A binder for this site on a DUF721 domain-containing protein from Chloroflexota faces a mixed chemical problem. The surface combines helical alanines and leucines, charged and polar side chains, and a short stretch of strand, so covering its greasy parts must not leave polar groups buried without partners. All structures and binding outcomes here are computed predictions, not measurements.

Target: MSERRQRTTKPEQVGQLLPEAARALGLEGELRLARRSTAFNALLATLAPTLAGHCALVSIERGEMIIDVETSAAAQELHLRGREITTAFSGLPEGERTHGLHVRVVPPKGSHL

Starting binder: HSERRFLKQIIAIIKPIIPYAKINKAKASKMMAKVKRHLRKMGSEKADELLAIIDEMLEMPVDEREDKLPEMEEVAN

Each step mutates the incumbent, the best binder so far. Mutations come in groups, so none can be credited or blamed alone.

## Step 1

Q: Are Y20Q, I23Q and K34R bad news for predicted binding?

A: Yes, very bad, and no reliable pose emerges. In the first helix, Y20 and I23 cover the target around S37; glutamines probably offer too little nonpolar surface. In the second, K34 forms a salt bridge with target E30, and arginine preserves its charge.

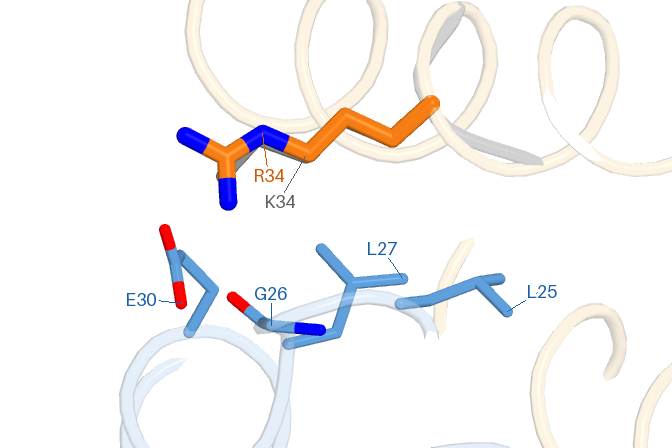
K34R near target L27 and E30, overlaid on the earlier pose, with the old side chain gray, the new orange and target residues blue. These views use one predicted model apiece and draw its polar contacts as dashes; the text follows the consensus of the predictions, so the two can differ.

## Step 2

Q: Could you say whether A12F, Y20P, I23L and K34H are predicted to be favourable?

A: No, strongly unfavourable, with no dependable placement. Proline removes the ring lying against target A34 and S37 and may distort the helix. Histidine, mostly uncharged, probably forfeits the salt bridge.

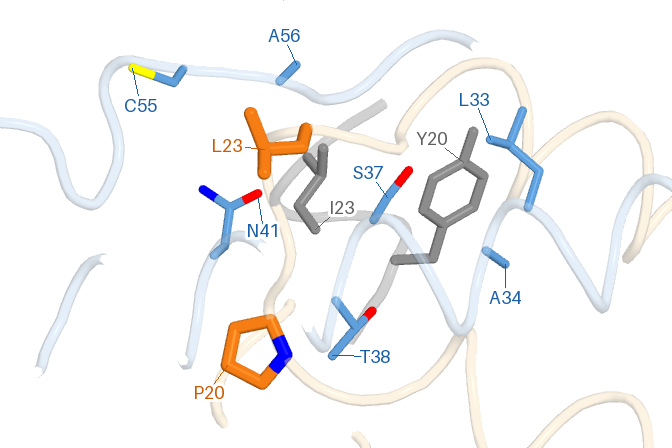
I23L and Y20P near target A34, S37 and N41, overlaid on the earlier pose.

## Step 3

Q: Is the Q9F, I13F, I17L variant expected to hold the target as well as before?

A: No, far less well, and its position is uncertain. Phenylalanine cannot reproduce Q9's hydrogen bonds to the backbone of target E20 and A21. Another ring may crowd I13's place among target A21, A22 and L31.

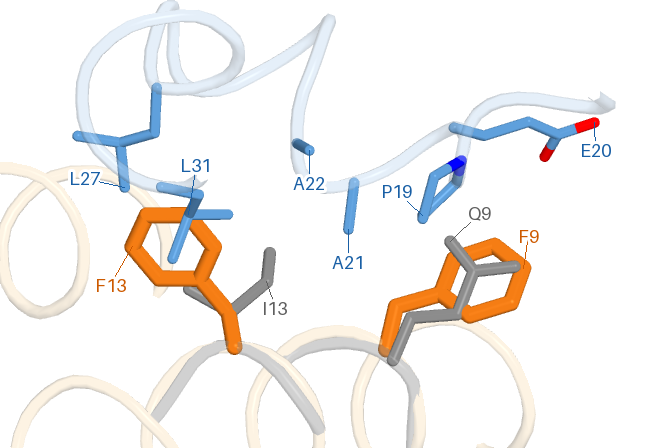
Q9F and I13F near target A21, A22 and L31, overlaid on the earlier pose.

## Step 4

Q: Say whether P16I, K27R and D67Q raise predicted binding.

A: They do, and this variant becomes the incumbent. I16 keeps proline's contacts with target L31 and R35 and reaches L18; it also restores a backbone NH, which may steady the first helix. R27 only grazes target L33, and Q67 makes no lasting contact.

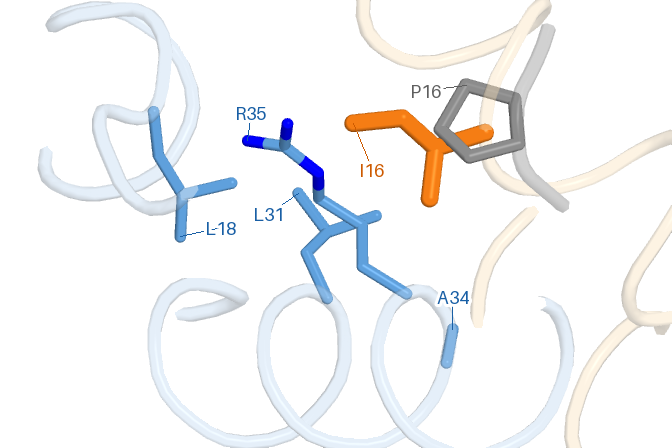
P16I beside target L18, L31 and R35.

## Step 5

Q: May I ask whether P19D, I23T, N24F and K34R are bad news for modelled binding?

A: No, they are good news, and all carry forward into a new incumbent. Loop residue 24, previously without steady contact, now lays a ring on target strand residues A56, L57 and V58. D19 hydrogen-bonds to target T38, while T23 trades packing for a hydrogen bond to target N41.

R34 and R27 bond to the backbone of target L25 and V58, respectively. Matching polar with polar while covering the greasy strand plausibly explains the gain. K34R also appears in step 1, so it does not by itself decide the outcome.

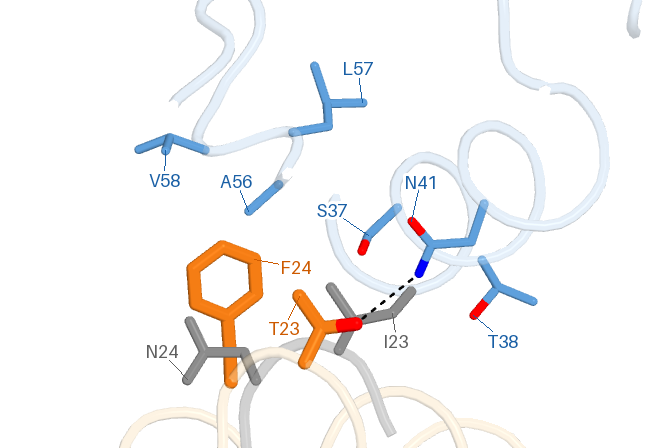
I23T and N24F beside target N41, A56, L57 and V58.

## Step 6

Q: Are F6M, Q9A, D19P and K41R favourable for predicted binding?

A: They are roughly neutral, so the incumbent stays. M6 retains only target A21, and the hydrogen bonds from positions 9 and 19 disappear. New packing by A9 and R5 on target L17, and by I16 on target A34, may compensate. Those bonds seem dispensable in this combination.

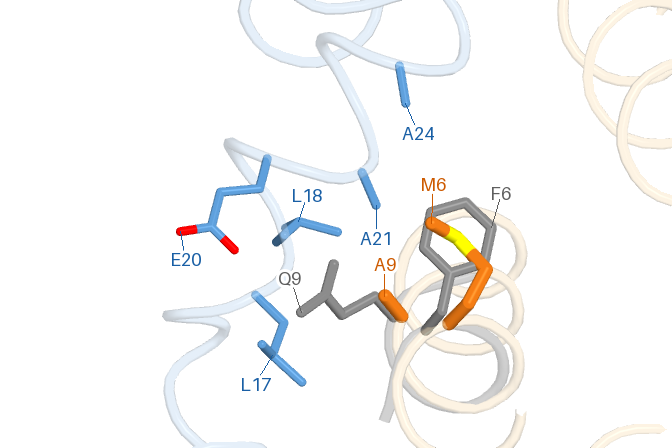
Q9A and F6M near target L17, A21 and A24.

## Step 7

Q: With F6N, I13T, F24L and M31F, is the binder predicted to hold on as well?

A: No, much less well, and no trustworthy pose remains. Asparagine and threonine bring polar groups to the target's alanine and leucine patch around A21. Leucine may also cover the strand less fully than F24.

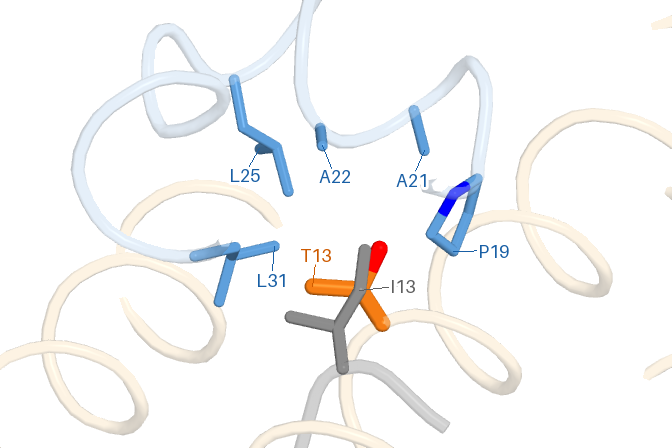
I13T near target A21, A22, L25 and L31.

## Step 8

Q: Say whether F6L, Q9I, I10M and M31I raise computed binding.

A: They don't; they lower it sharply, leaving the pose unresolved. All the replacements are hydrophobic, so greasiness alone seems insufficient. Flexible M31 fits against target L27, E30 and L31, where branched isoleucine may sit awkwardly.

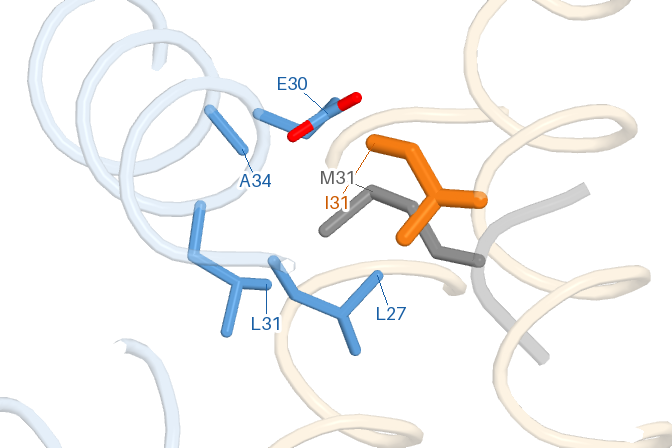
M31I near target L27, E30 and L31.

## Step 9

Q: Do F6Y, Q9K, R27T and M31Q spell bad news for predicted binding?

A: Yes, very bad, with no convincing pose. Threonine is probably too short for R27's bond to the backbone of target V58. The other mutations add polarity or charge beside the target's alanines and leucines.

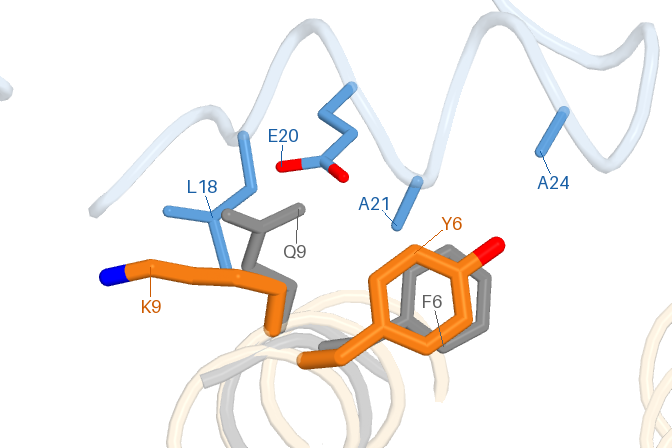
Q9K and F6Y near target E20, A21 and A24, overlaid on the earlier pose.

## Step 10

Q: Would you expect R5L, F6L, Q9M and V35A to favour binding?

A: No, the prediction is strongly unfavourable and the placement unreliable. F6 covers target E20, A21 and A24, and V35 rests on target L25. Shrinking both may leave gaps over this helix.

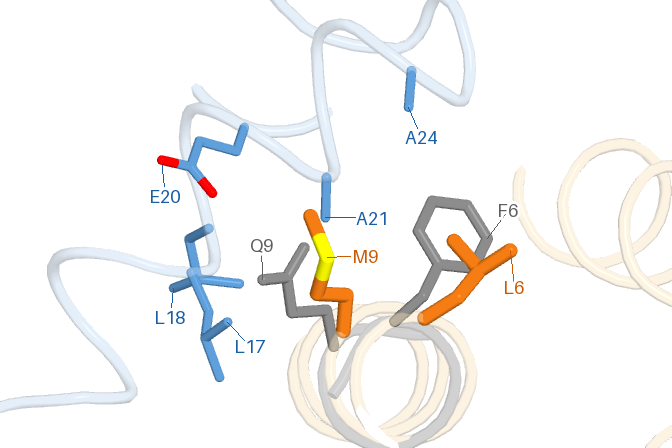
Q9M and F6L near target E20, A21 and A24.

## Step 11

Q: Does the A12Y, I17W, H38W variant keep its modelled hold?

A: No, it holds far less well. Y12 reaches target P19, and W38 adds target A24 to its contact with L25. However, W17 finds no steady partner and I13 loses target L25. The bulky rings may disturb the fit, though the contacts hardly explain so large a drop.

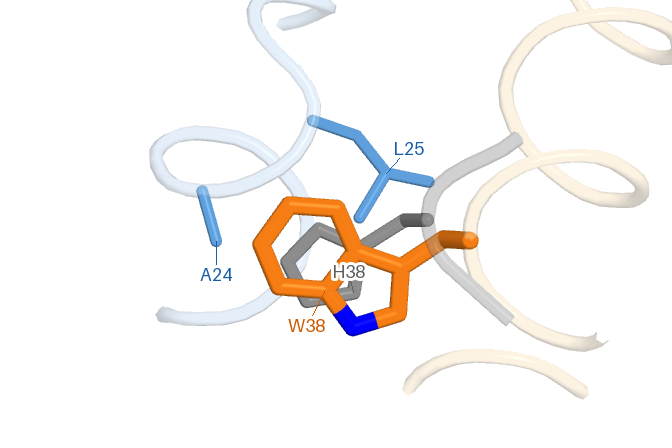
H38W beside target A24 and L25.

## Step 12

Q: Say whether Q9L, I13L, Y20E and H38R raise predicted binding.

A: They don't; it falls steeply. L13 touches target L18 instead of A21, A22, L25 and L31. L9 lacks glutamine's backbone bond, E20 on the binder misses target S37, and F24 loses target L57. The hydrophobic fit appears to loosen across the interface.

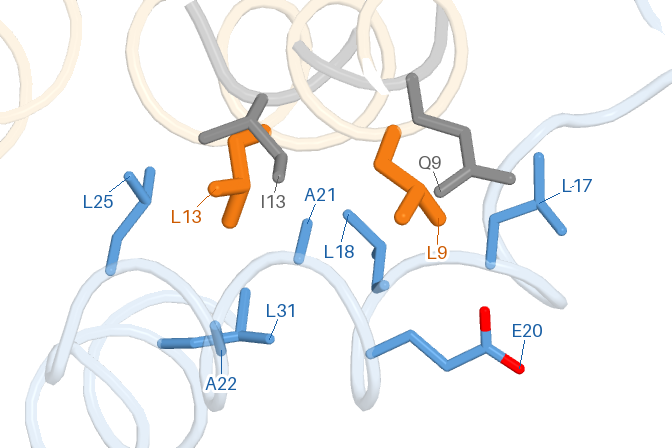
I13L and Q9L near target L18, A21, L25 and L31.

## Step 13

Q: Are R5N, I16V, Y20F and M31V bad news for computed binding?

A: Yes, very bad. V16 loses target R35, F20 loses target S37, and V31 loses target L31. Binder I10, I13 and V35 all let go of target L25. Small trims apparently add up to a much thinner interface.

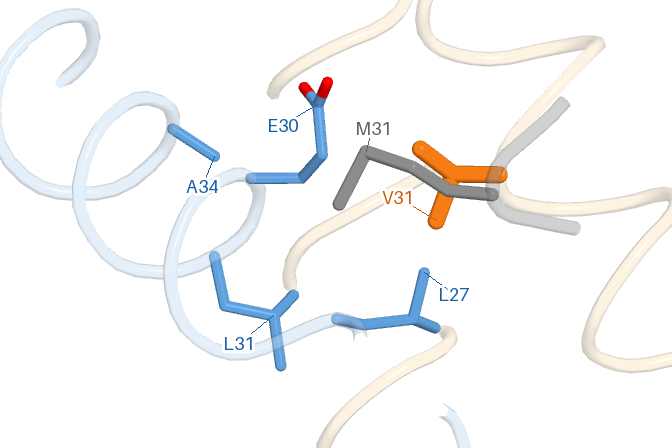
M31V near target L27, E30 and L31.

## Step 14

Q: Could you say whether I16F, T23E, F24V and V35W favour predicted binding?

A: No, they are highly unfavourable, and no clear pose results. The new rings may crowd target L31 and L25, while valine probably covers less of the strand. Glutamate may be too long for T23's bond to target N41.

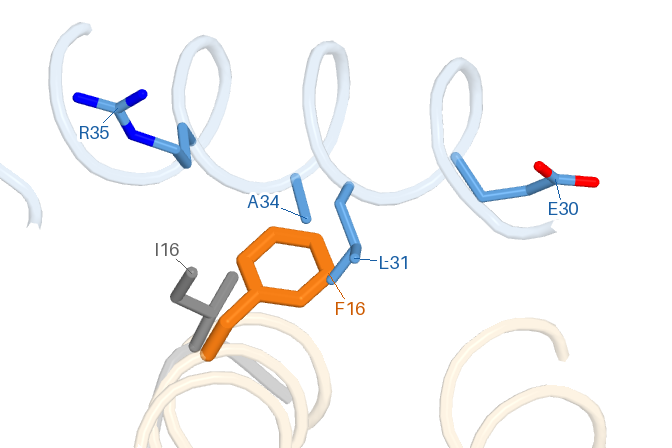
I16F near target L31, A34 and R35, overlaid on the earlier pose.

## Step 15

Q: Is the Q9Y, I13L, F24L, V35P variant predicted to hold on as before?

A: No, far less well, without a credible placement. Proline may kink the second helix where it meets target L25. I13L and F24L again accompany a large loss, hinting that leucine has the wrong shape at these positions.

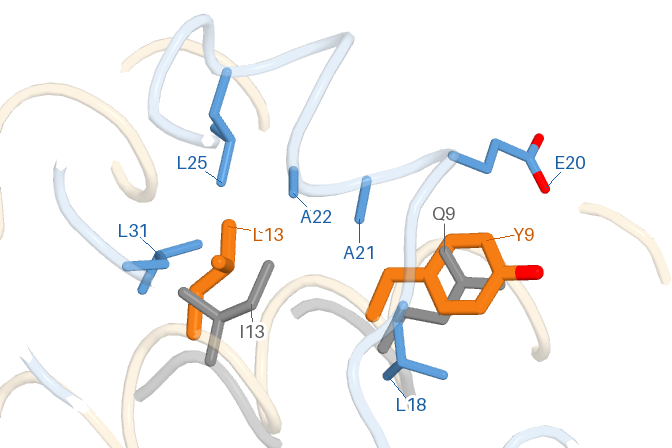
Q9Y and I13L near target A21, L25 and L31, overlaid on the earlier pose.

## Step 16

Q: Say whether Q9M, A12F and Y20D raise modelled binding.

A: They don't; they lower it greatly. M9 and F12 reach target V14, but position 9 abandons target A21, D20 misses target S37, and V35 loses target L25. New contacts at the edge seem not to replace central ones.

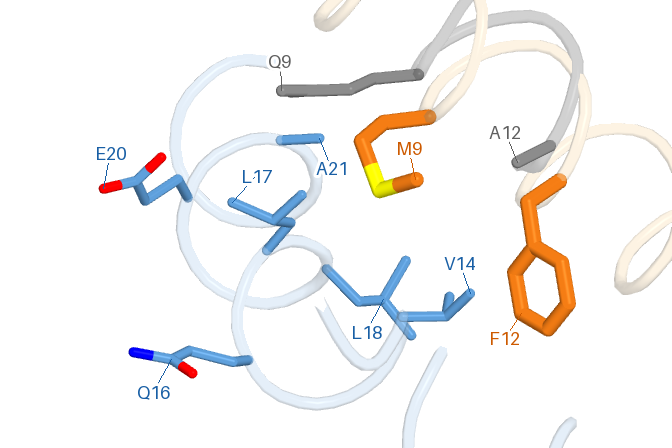
Q9M and A12F near target V14, L17 and L18.

## What this target wants

The best design comes from step 5 and carries P16I, P19D, I23T, N24F, K27R, K34R and D67Q. Its interface is modelled with confidence, and it is predicted to bind far better than the start.

Final binder: HSERRFLKQIIAIIKIIIDYAKTFKARASKMMARVKRHLRKMGSEKADELLAIIDEMLEMPVDEREQKLPEMEEVAN

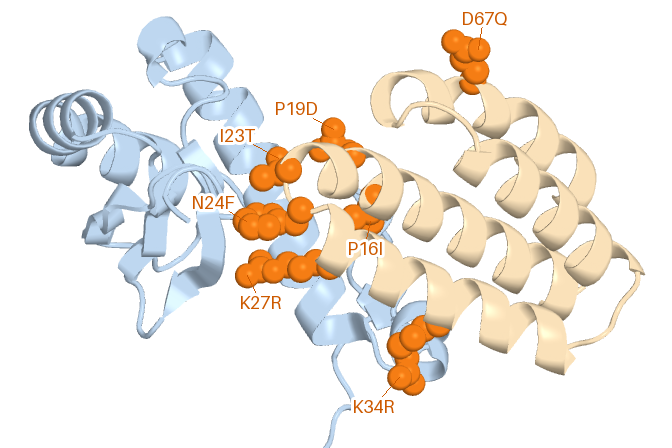
The final complex, with the target pale blue, the binder pale orange and side chains differing from the start as orange spheres.

The predictions favor closely fitted hydrophobic side chains over the target's helical surface from A21 to L31: F6, I10, I13, I16, M31 and V35, with H38 alongside. They also favor tyrosine at binder position 20, against target A34 and S37, and phenylalanine at 24, on the strand.

Around this core, they favor hydrogen-bonding side chains: T23 for target N41, and arginines at 27 and 34 for exposed backbone. Q9 and D19 contribute bonds too, but seem replaceable.

Subject to the uncertainty of grouped mutations, the predictions argue against shrinking core residues or making them polar, adding bulky rings within the helices, and reaching for peripheral contacts at the expense of target L25.